The target is a polymerase beta nucleotidyltransferase domain-containing protein from Saganbacteria, possibly a single domain of it.

Target sequence: MVNPASEKILSDVKVIVLRVILNYLPQKNVFIFLFGSQVSKEEFSASDIDVGLLCDDKVDNSILVKIKDEIAEKVRTLRHIDLIDFNTVNDKLFLESALRRIIIWHETPKSKIYLDNLKKRLGV

Starting minibinder sequence: MSKKERRREYKKQARKVVGEMEEGMIPDIMELKRRLRNAKSEKEEKQALKDFLDIAIKKIKEAVEKAN

This is the structural model for those sequences.
Amino acid sequence: MVNPASEKILSDVKVIVLRVILNYLPQKNVFIFLFGSQVSKEEFSASDIDVGLLCDDKVDNSILVKIKDEIAEKVRTLRHIDLIDFNTVNDKLFLESALRRIIIWHETPKSKIYLDNLKKRLGV
Amino acid sequence: MSKKERRREYKKQARKVVGEMEEGMIPDIMELKRRLRNAKSEKEEKQALKDFLDIAIKKIKEAVEKAN
């Protein structure tokens, strides 16, 4: 599938993603956002739904795996949901490209600070 | 209508058709996921996939007919 997801599919994915993440991380301030091909211009070559997650520190890998598995099971699409913990990403070019344009799905006053700090480190 | 505008419109129509097919297949997608989750053998997994693909092919043919 090379086209962007419809608004209905994206809305359904958003609800499930937020519900699953917040259920696994109920005590954390999290920042959750859409990035990549679903946010960029209509000229699309990728079918993935790219979701960014940013907390105070990286999420434990065993928990992150559980979150990814439950999302994949519950979403009403065969599209791959690529969930990336942005505290684990060291590639500056990837970070600059991904953060250039995002759609915020969830934030708290504290988790917005995590995004701002990440942007400062990149000089954006 | 310019060539650029015509091409943009045809791409929009194609995306609409694909999007409508994906939305219309939600029950079939969930059935595939259920059958894969509950499968007890590779034979059952392959049958679940085959049944899903048969449905997808039928829906693609229907979409092609509507485009005419």
């Amino acid at each position: 599938m090379v086209n962007p997801a419809s608004e209905k599919i994206l809305s359904d994915v958003k609800v499930i993603v937020l519900r699953v993440i917040l259920n696994y991380l109920p005590q954390k301030n999290v920042f959750i956002f859409l990035f990549g091909s679903q946010v960029s211009k209509e000229e699309f070559s990728a079918s993935d739904i790219d979701v960014g997650l940013l907390c105070d520190d990286k999420v434990d890998n065993s928990i992150l795996v559980k979150i990814k598995d439950e999302i994949a099971e519950k979403v009403r699409t065969l599209r791959h949901i690529d969930l990336i913990d942005f505290n684990t990403v060291n590639d500056k070019l990837f970070l600059e490209s991904a953060l250039r344009r995002i759609i915020i799905w969830h934030e708290t006053p504290k988790s917005k600070i995590y995004l701002d700090n990440l942007k400062k480190r990149l000089g954006v | 209508m310019s060539k650029k505008e015509r091409r943009r419109e045809y791409k929009k129509q194609a995306r609409k058709v694909v999007g409508e097919m994906e939305e219309g297949m939600i029950p079939d997608i969930m059935e595939l996921k259920r059958r894969l989750r509950n499968a007890k053998s590779e034979k059952e997994e392959k049958q679940a996939l085959k049944d899903f693909l048969d449905i997808a092919i039928k829906k693609i043919k229907e979409a092609v007919e509507k485009a005419n």

The structures and outcomes described here come from a computational model and have not been checked by experiment.

Is the Arg15→Ile + Lys33→Tyr design worse at binding than its parent, the starting minibinder?

Prediction: Yes, worse. In the parent, Arg15 on the binder's first helix rests against the target's Asn3. Lys33, on the second helix, hydrogen-bonds to the backbone of the target's Ala72, Val75 and Thr77, where a helix runs into a loop. A tyrosine hydroxyl is probably a poor substitute for lysine's charged amine there, though the mutant has no reliable pose to confirm this.

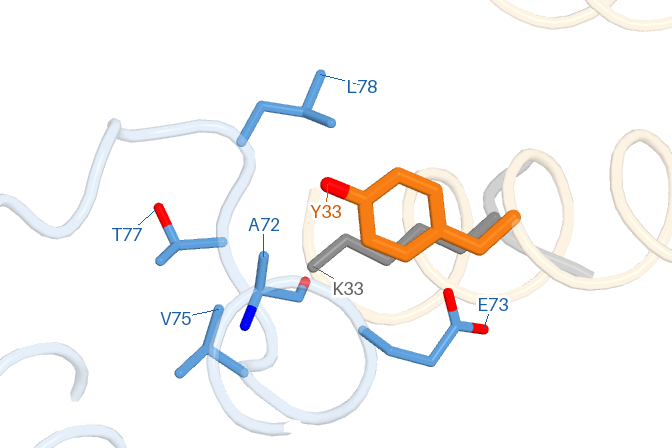
Lys33→Tyr, laid onto the parent's pose near the target's Ala72, Val75 and Thr77, with the old side chain gray, the new one orange and target residues blue. Only one of the repeated predictions is pictured each time, with dashes for its possible hydrogen bonds; the discussion ignores those that don't recur across predictions.

Is Ala14→Ile + Glu23→Gln + Ile29→Met likely to strengthen binding?

Prediction: No, it probably weakens it. The binder's Ala14 only grazes the target's Asn3. On the second helix, Glu23 hydrogen-bonds to the target's Ser6 and lies along Lys8 and Ile9, while Ile29 meets the target's Thr77 and Leu78. The mutations add bulk, remove a charge and introduce a more flexible chain, but the model cannot place this design, so the cause stays open.

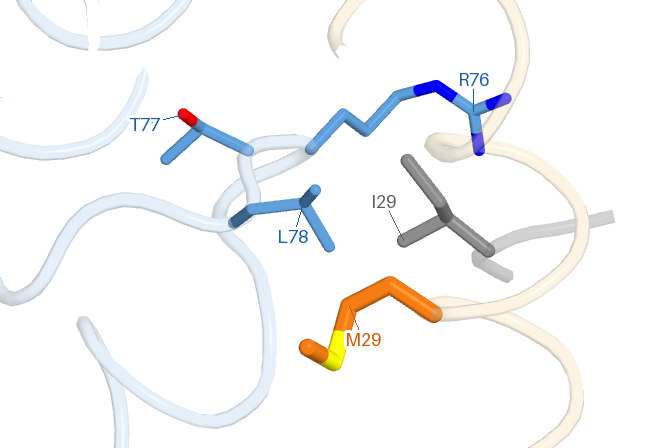
Ile29→Met beside the target's Arg76, Thr77 and Leu78.

In the model, does Arg15→Gln + Glu23→Val + Ile29→Val tighten or loosen the complex?

Prediction: Neither; it fares about the same, and the parent stays. Valine at binder position 23 cannot hydrogen-bond to the target's Ser6, but might suit the nonpolar Ile9 nearby. Gln15 stays polar, and Val29 keeps isoleucine's branched shape. With the pose uncertain, harmless mutations cannot be told from ones that cancel out.

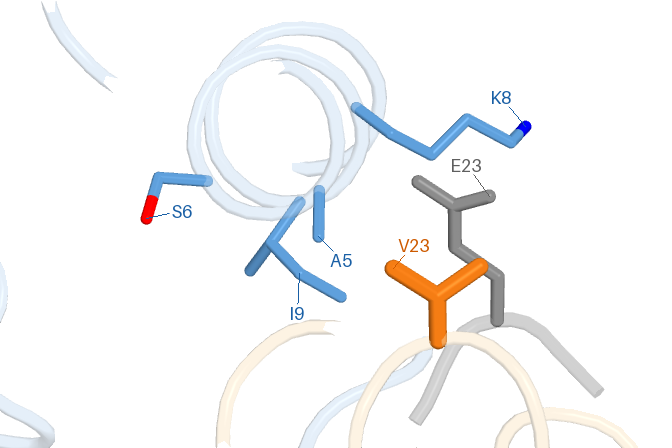
Glu23→Val near the target's Ala5, Ser6, Lys8 and Ile9.

Does the Glu23→Lys + Ile26→Gln + Met30→Arg design bind less well than the parent?

Prediction: Yes, less well. On the binder's second helix, Ile26 sits against the target's Ile9 and Arg76, and Met30 also touches Arg76. Both become polar, and the design brings positive charge toward the target's Lys8 and Arg76. Repulsion and lost nonpolar contact are plausible causes, though no dependable pose emerges.

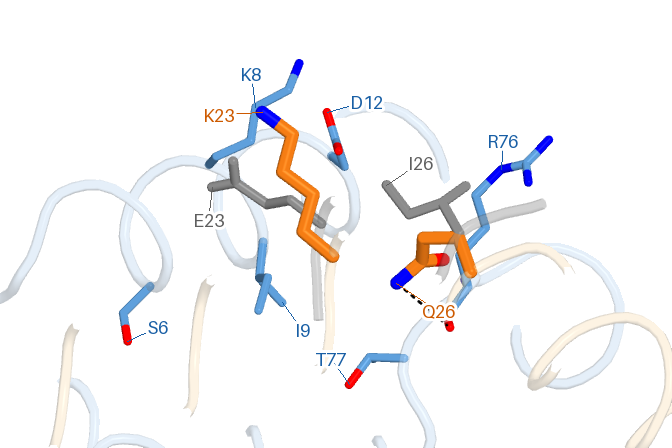
Ile26→Gln and Glu23→Lys near the target's Ser6, Lys8, Ile9 and Arg76.

Should Arg15→Leu + Glu22→Asn + Ile29→Leu strengthen binding?

Prediction: No, it probably weakens it. The binder's Glu22, on the second helix, forms a salt bridge with the target's Arg79, hydrogen-bonds to Thr77 and touches Ile9. Asparagine is shorter and uncharged, so it cannot keep that bridge. The leucines also alter side chains facing the target's Asn3 and Leu78, and the unresolved pose leaves their share unknown.

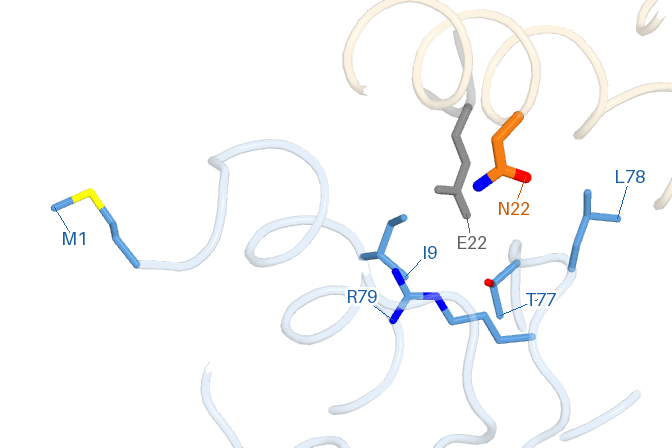
Glu22→Asn near the target's Ile9, Thr77 and Arg79.

Does Lys11→Glu + Ile26→Met + Ile29→Val tighten or loosen the modelled complex?

Prediction: It tightens the complex, and this design becomes the parent. The binder's Met26 keeps the contacts with the target's Ile9 and Arg76 and also reaches Asp12. Val29, although smaller, adds the target's Arg76 to its contacts with Thr77 and Leu78. Position 11, on the binder's first helix, has no lasting contact before or after. A snugger second helix may explain the gain, but no mutation can be credited alone.

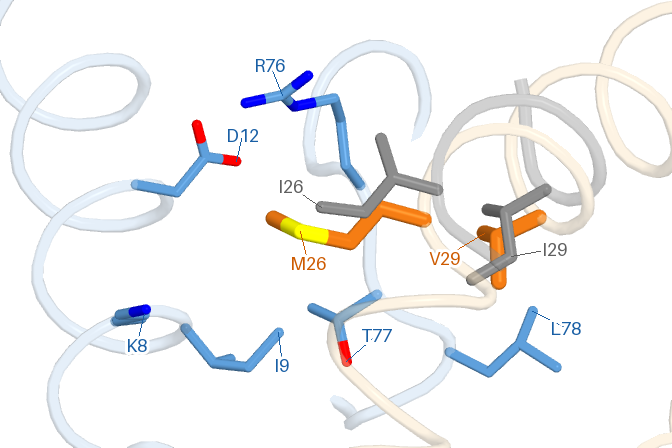
Ile26→Met and Ile29→Val against the target's Ile9, Asp12, Arg76, Thr77 and Leu78.

Is the Gly19→Leu + Phe52→Ile design a poorer binder than this new parent?

Prediction: Yes, far poorer, with no settled pose. The binder's Gly19 lies in the loop between its first two helices and makes no steady target contact, but glycine permits backbone turns that leucine resists. Phe52, on the third helix, touches the target's Leu78, which the shorter isoleucine may fail to reach. Either could account for the loss.

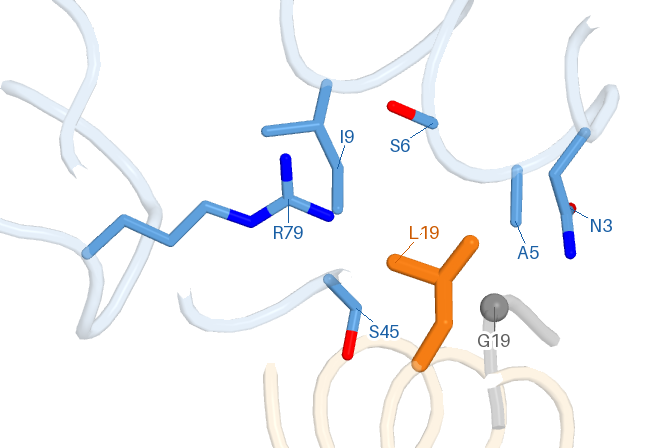
Gly19→Leu with the target's Asn3, Ser6, Ile9 and Arg79.

Is Ala14→Arg + Lys33→Glu likely to improve binding?

Prediction: No, it probably weakens it greatly. The binder's Ala14 has no steady target contact in this parent, whereas Lys33 still bonds to the backbone of the target's Ala72, Val75 and Thr77. Backbone carbonyl oxygens need a hydrogen-bond donor, and glutamate offers only acceptors. That mismatch is a likely cause, although the pose is undetermined and the bulky Arg14 may contribute.

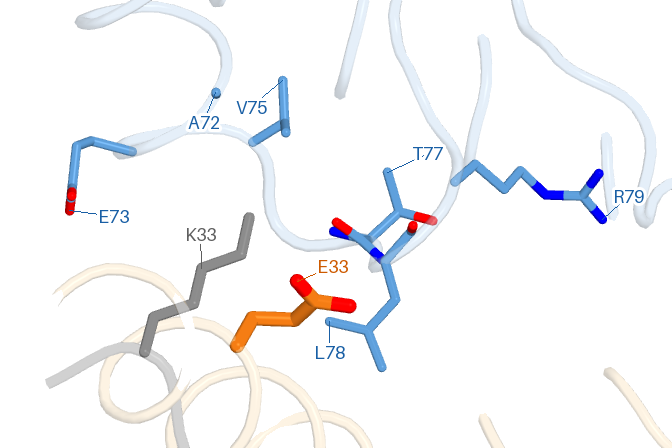
Lys33→Glu, laid onto the parent's pose near the target's Ala72, Val75 and Thr77.

In the model, does Glu22→Gln + Lys33→Phe make the complex tighter or looser?

Prediction: Much looser, and the binder finds no clear position. Glutamine at binder position 22 can still form hydrogen bonds but lacks the charge to pair with the target's Arg79. The ring of Phe33 cannot donate hydrogen bonds to the target's backbone. The design probably gives up both polar attachments together.

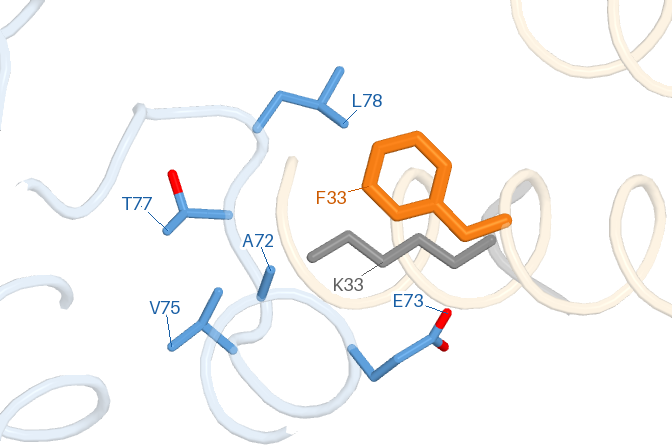
Lys33→Phe, laid onto the parent's pose near the target's Ala72, Val75 and Thr77.

Is the Glu23→Lys + Val29→Ile + Arg37→Lys design worse at binding than the parent?

Prediction: Yes, worse. The binder's Glu23 now touches only the target's Lys8, so lysine would put like charges together. Ile29 restores the starting residue beside the target's Thr77 and Leu78. Arg37, farther along the second helix, forms a salt bridge with the target's Glu73, which lysine could keep, though with less reach. Without a trustworthy pose, these effects cannot be separated.

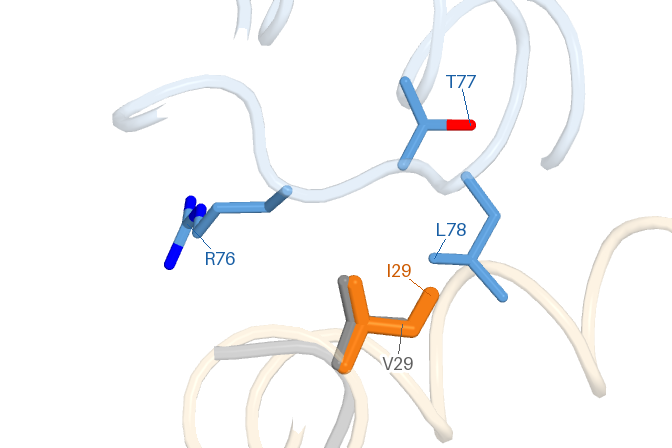
Val29→Ile beside the target's Arg76, Thr77 and Leu78.

Is stronger binding likely from Glu22→Gln + Lys33→Glu?

Prediction: No, binding probably becomes much weaker, and the pose is again unclear. The binder loses both its charged partner for the target's Arg79 and its donor to the backbone around the target's Ala72. Each mutation has already appeared in another design that fared much worse, which suggests these residues matter, though neither is tested alone.

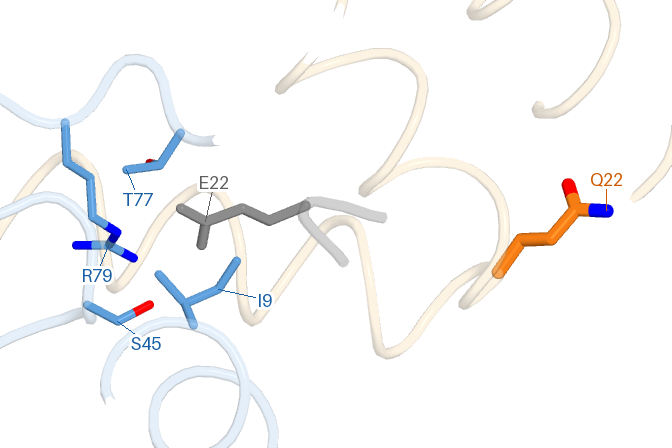
Glu22→Gln, laid onto the parent's pose near the target's Thr77 and Arg79.

Does Arg15→Pro + Glu22→Ile + Met26→Pro tighten or loosen the computed complex?

Prediction: It loosens it greatly, leaving no credible pose. In the parent, the binder's Arg15 touches the target's Asn3 and Phe44, and Met26 spans the target's Ile9, Asp12 and Arg76. Proline lacks the backbone hydrogen that a helix needs, so both binder helices may distort. Ile22 also forfeits the polar bonds to the target's Thr77 and Arg79.

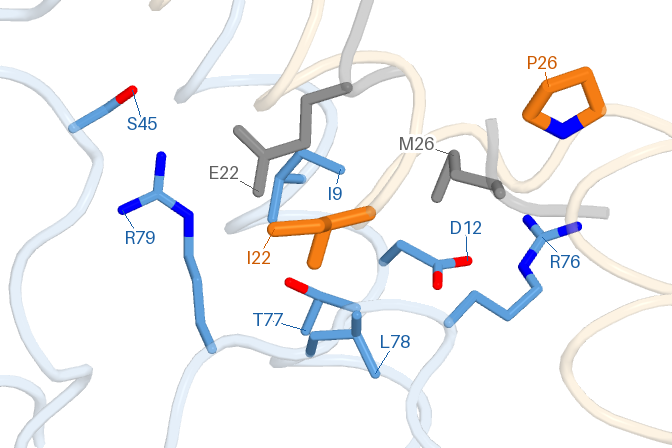
Glu22→Ile and Met26→Pro, laid onto the parent's pose near the target's Ile9, Arg76, Thr77 and Arg79.

Does the Glu23→Gln + Val29→Lys design bind more weakly than the parent?

Prediction: Yes, far more weakly. The binder's Val29 nestles against the target's Arg76, Thr77 and Leu78, where a long, positive lysine probably fits badly. Gln23 also removes a negative charge beside the target's Lys8. Both explanations rest on the parent's structure, since the mutant cannot be placed reliably.

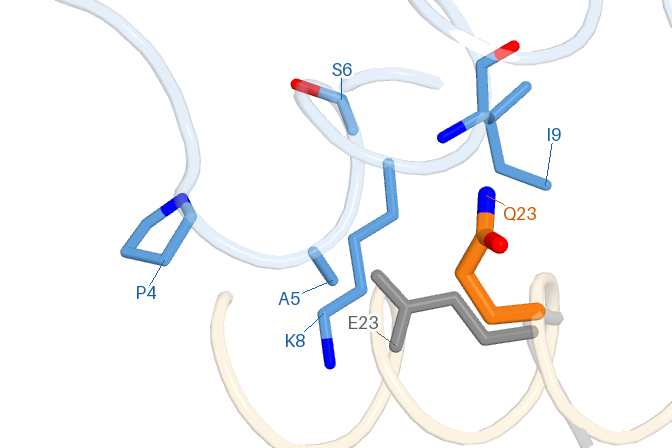
Glu23→Gln near the target's Ser6, Lys8 and Ile9.

Is Glu23→Leu + Met26→Ile likely to strengthen binding?

Prediction: Yes, likely by a large margin, and this design becomes the parent. The binder's Leu23 lies against the target's nonpolar Ala5 and Ile9, where glutamate touched Lys8. Position 26 returns to its starting isoleucine and contacts only the target's Arg76.

The binder also shifts. On its first helix, Arg7 gains a salt bridge with the target's Asp69, and Arg8 touches and hydrogen-bonds to the target's His80. In exchange, Glu22 loses its bridge to the target's Arg79, Val29 leaves the target's Arg76, and Lys33 lets go of the target's Val75. Leucine's nonpolar fit may encourage this arrangement, but its effect is not isolated.

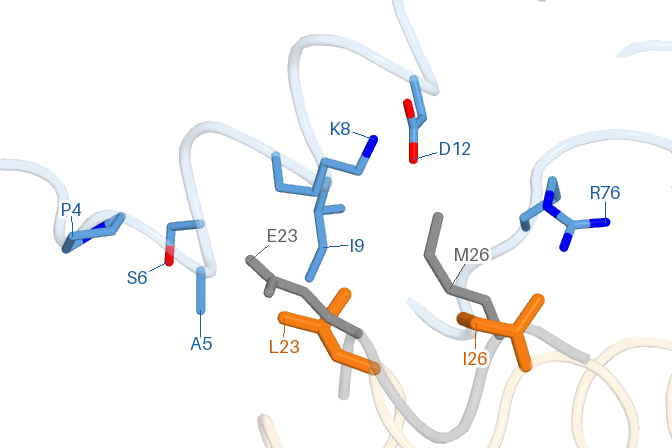
Glu23→Leu and Met26→Ile with the target's Ala5, Lys8, Ile9 and Arg76.

In the model, does Glu9→Lys + Arg15→Tyr + Leu23→Glu tighten or loosen the complex?

Prediction: It loosens the complex greatly. Binder position 9, on the first helix, makes no steady contact either way. Arg15 lies against the target's Leu78 and Arg79 in the parent, whereas Tyr15 meets the target's Asn3. Glu23 trades the target's Ala5 and Ile9 for Ser6 and Lys8. The binder moves, regaining Glu22's bridge to the target's Arg79 but losing the bonds from Arg7 and Arg8. This resembles the earlier arrangement, which the model appears to favor less.

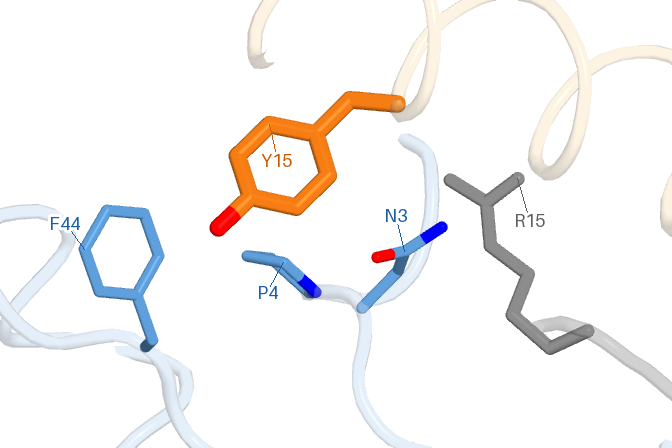
Arg15→Tyr near the target's Asn3, Pro4 and Phe44, with the parent laid onto the new pose.

Is the Glu20→Asn + Met30→Leu design worse at binding than the parent?

Prediction: Yes, worse. Glu20, early in the binder's second helix, hydrogen-bonds to the target's Ser6, while Asn20 loses that bond and only brushes the target's Arg79. The binder's Met30 covers the target's Val75 and Arg76, but Leu30 keeps only Arg76. Both replacements are shorter, so lost reach is a reasonable explanation.

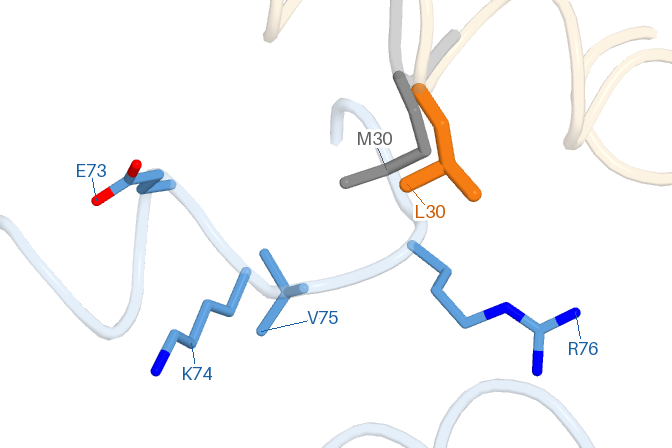
Met30→Leu beside the target's Val75 and Arg76.

Should Ala14→Phe + Arg15→Glu improve binding?

Prediction: No, it probably weakens it sharply. The binder's Ala14 and Arg15 both touch the target's Leu78, and Arg15 sits close to the like-charged Arg79, so glutamate might seem attractive. Yet the binder shifts: both new residues meet the target's Phe44, and Glu15 makes a backbone hydrogen bond with the target's Asn3. The binder's Glu22 recovers its salt bridge, but Arg7 and Arg8 lose their partners. Phenylalanine may be too large for alanine's place, and Leu23 evidently cannot hold the parent's pose by itself.

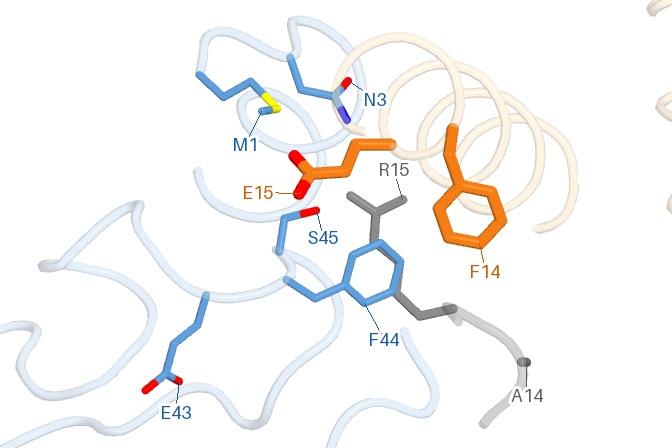
Arg15→Glu and Ala14→Phe near the target's Asn3 and Phe44, with the parent laid onto the new pose.

Does Ala14→Ile + Arg15→Leu + Ile26→Asp tighten or loosen the modelled complex?

Prediction: It loosens it greatly, and no convincing pose remains. Binder positions 14 and 15 now offer nonpolar groups to the target's Leu78, but Ile14 may crowd it. Asp26 could in principle pair with the target's Arg76, yet it removes isoleucine's nonpolar contact and is poor at supporting a helix. Any of these could contribute.

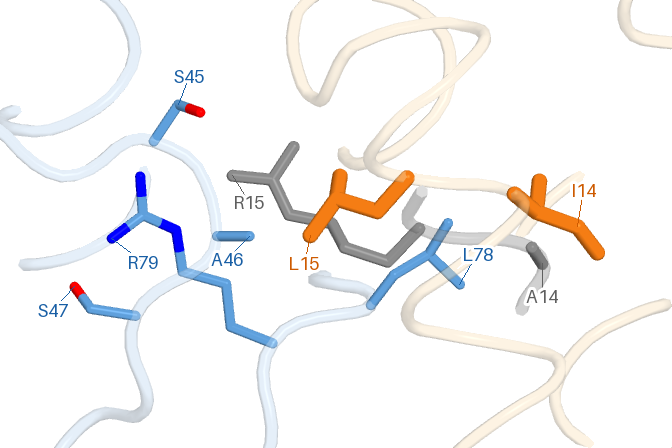
Arg15→Leu and Ala14→Ile near the target's Leu78 and Arg79.

The best design overall is the one produced by Glu23→Leu + Met26→Ile. It differs from the start by Lys11→Glu + Glu23→Leu + Ile29→Val, has a confidently modelled interface, and is predicted to bind far better.

Final sequence: MSKKERRREYEKQARKVVGEMELGMIPDVMELKRRLRNAKSEKEEKQALKDFLDIAIKKIKEAVEKAN

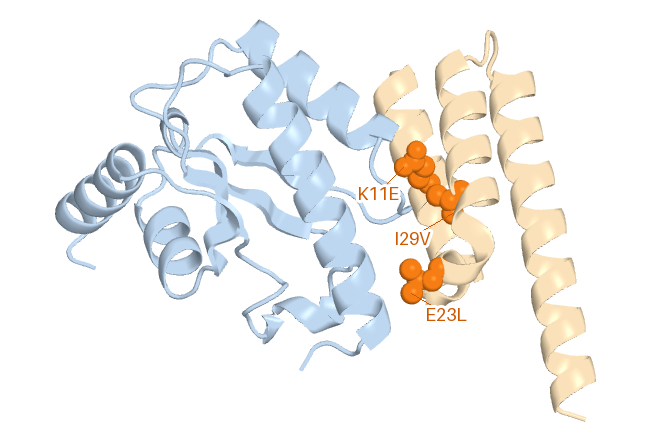
The whole final complex, with the target pale blue, the binder pale orange and side chains that differ from the start as orange spheres.

The predictions favor a binder that wraps the target's loop from Val75 to His80 in close-fitting side chains. The target's Leu78 is central, touched by the binder's Glu11, Ala14, Arg15, Val29 and Phe52. The binder's Ile26 and Met30 lay nonpolar chains against the target's Arg76, and Leu23 covers the target's Ala5 and Ile9. Since mutations always come in groups, the preference at any single position remains an inference.

Around that core, the model favors well-matched polar groups. The binder's Lys33 donates hydrogen bonds to the backbone of the target's Ala72 and Thr77, while Glu22 bonds to the target's Thr77 and the backbone of Leu78. The binder's Glu20 reaches the target's Ser6, and its Arg7, Arg8 and Arg37 pair with the target's Asp69, His80 and Glu73, respectively.

The predictions argue against replacing the binder's Glu22 or Lys33, enlarging Ala14, shortening Glu20 and Met30, or putting lysine at 23 or 29. They also disfavor polar residues at 26, prolines in the helices, and losing Gly19 together with Phe52. Recovering a salt bridge or relieving a like-charge contact does not appear worthwhile if the first helix loses its hold on the target's Asp69 and His80.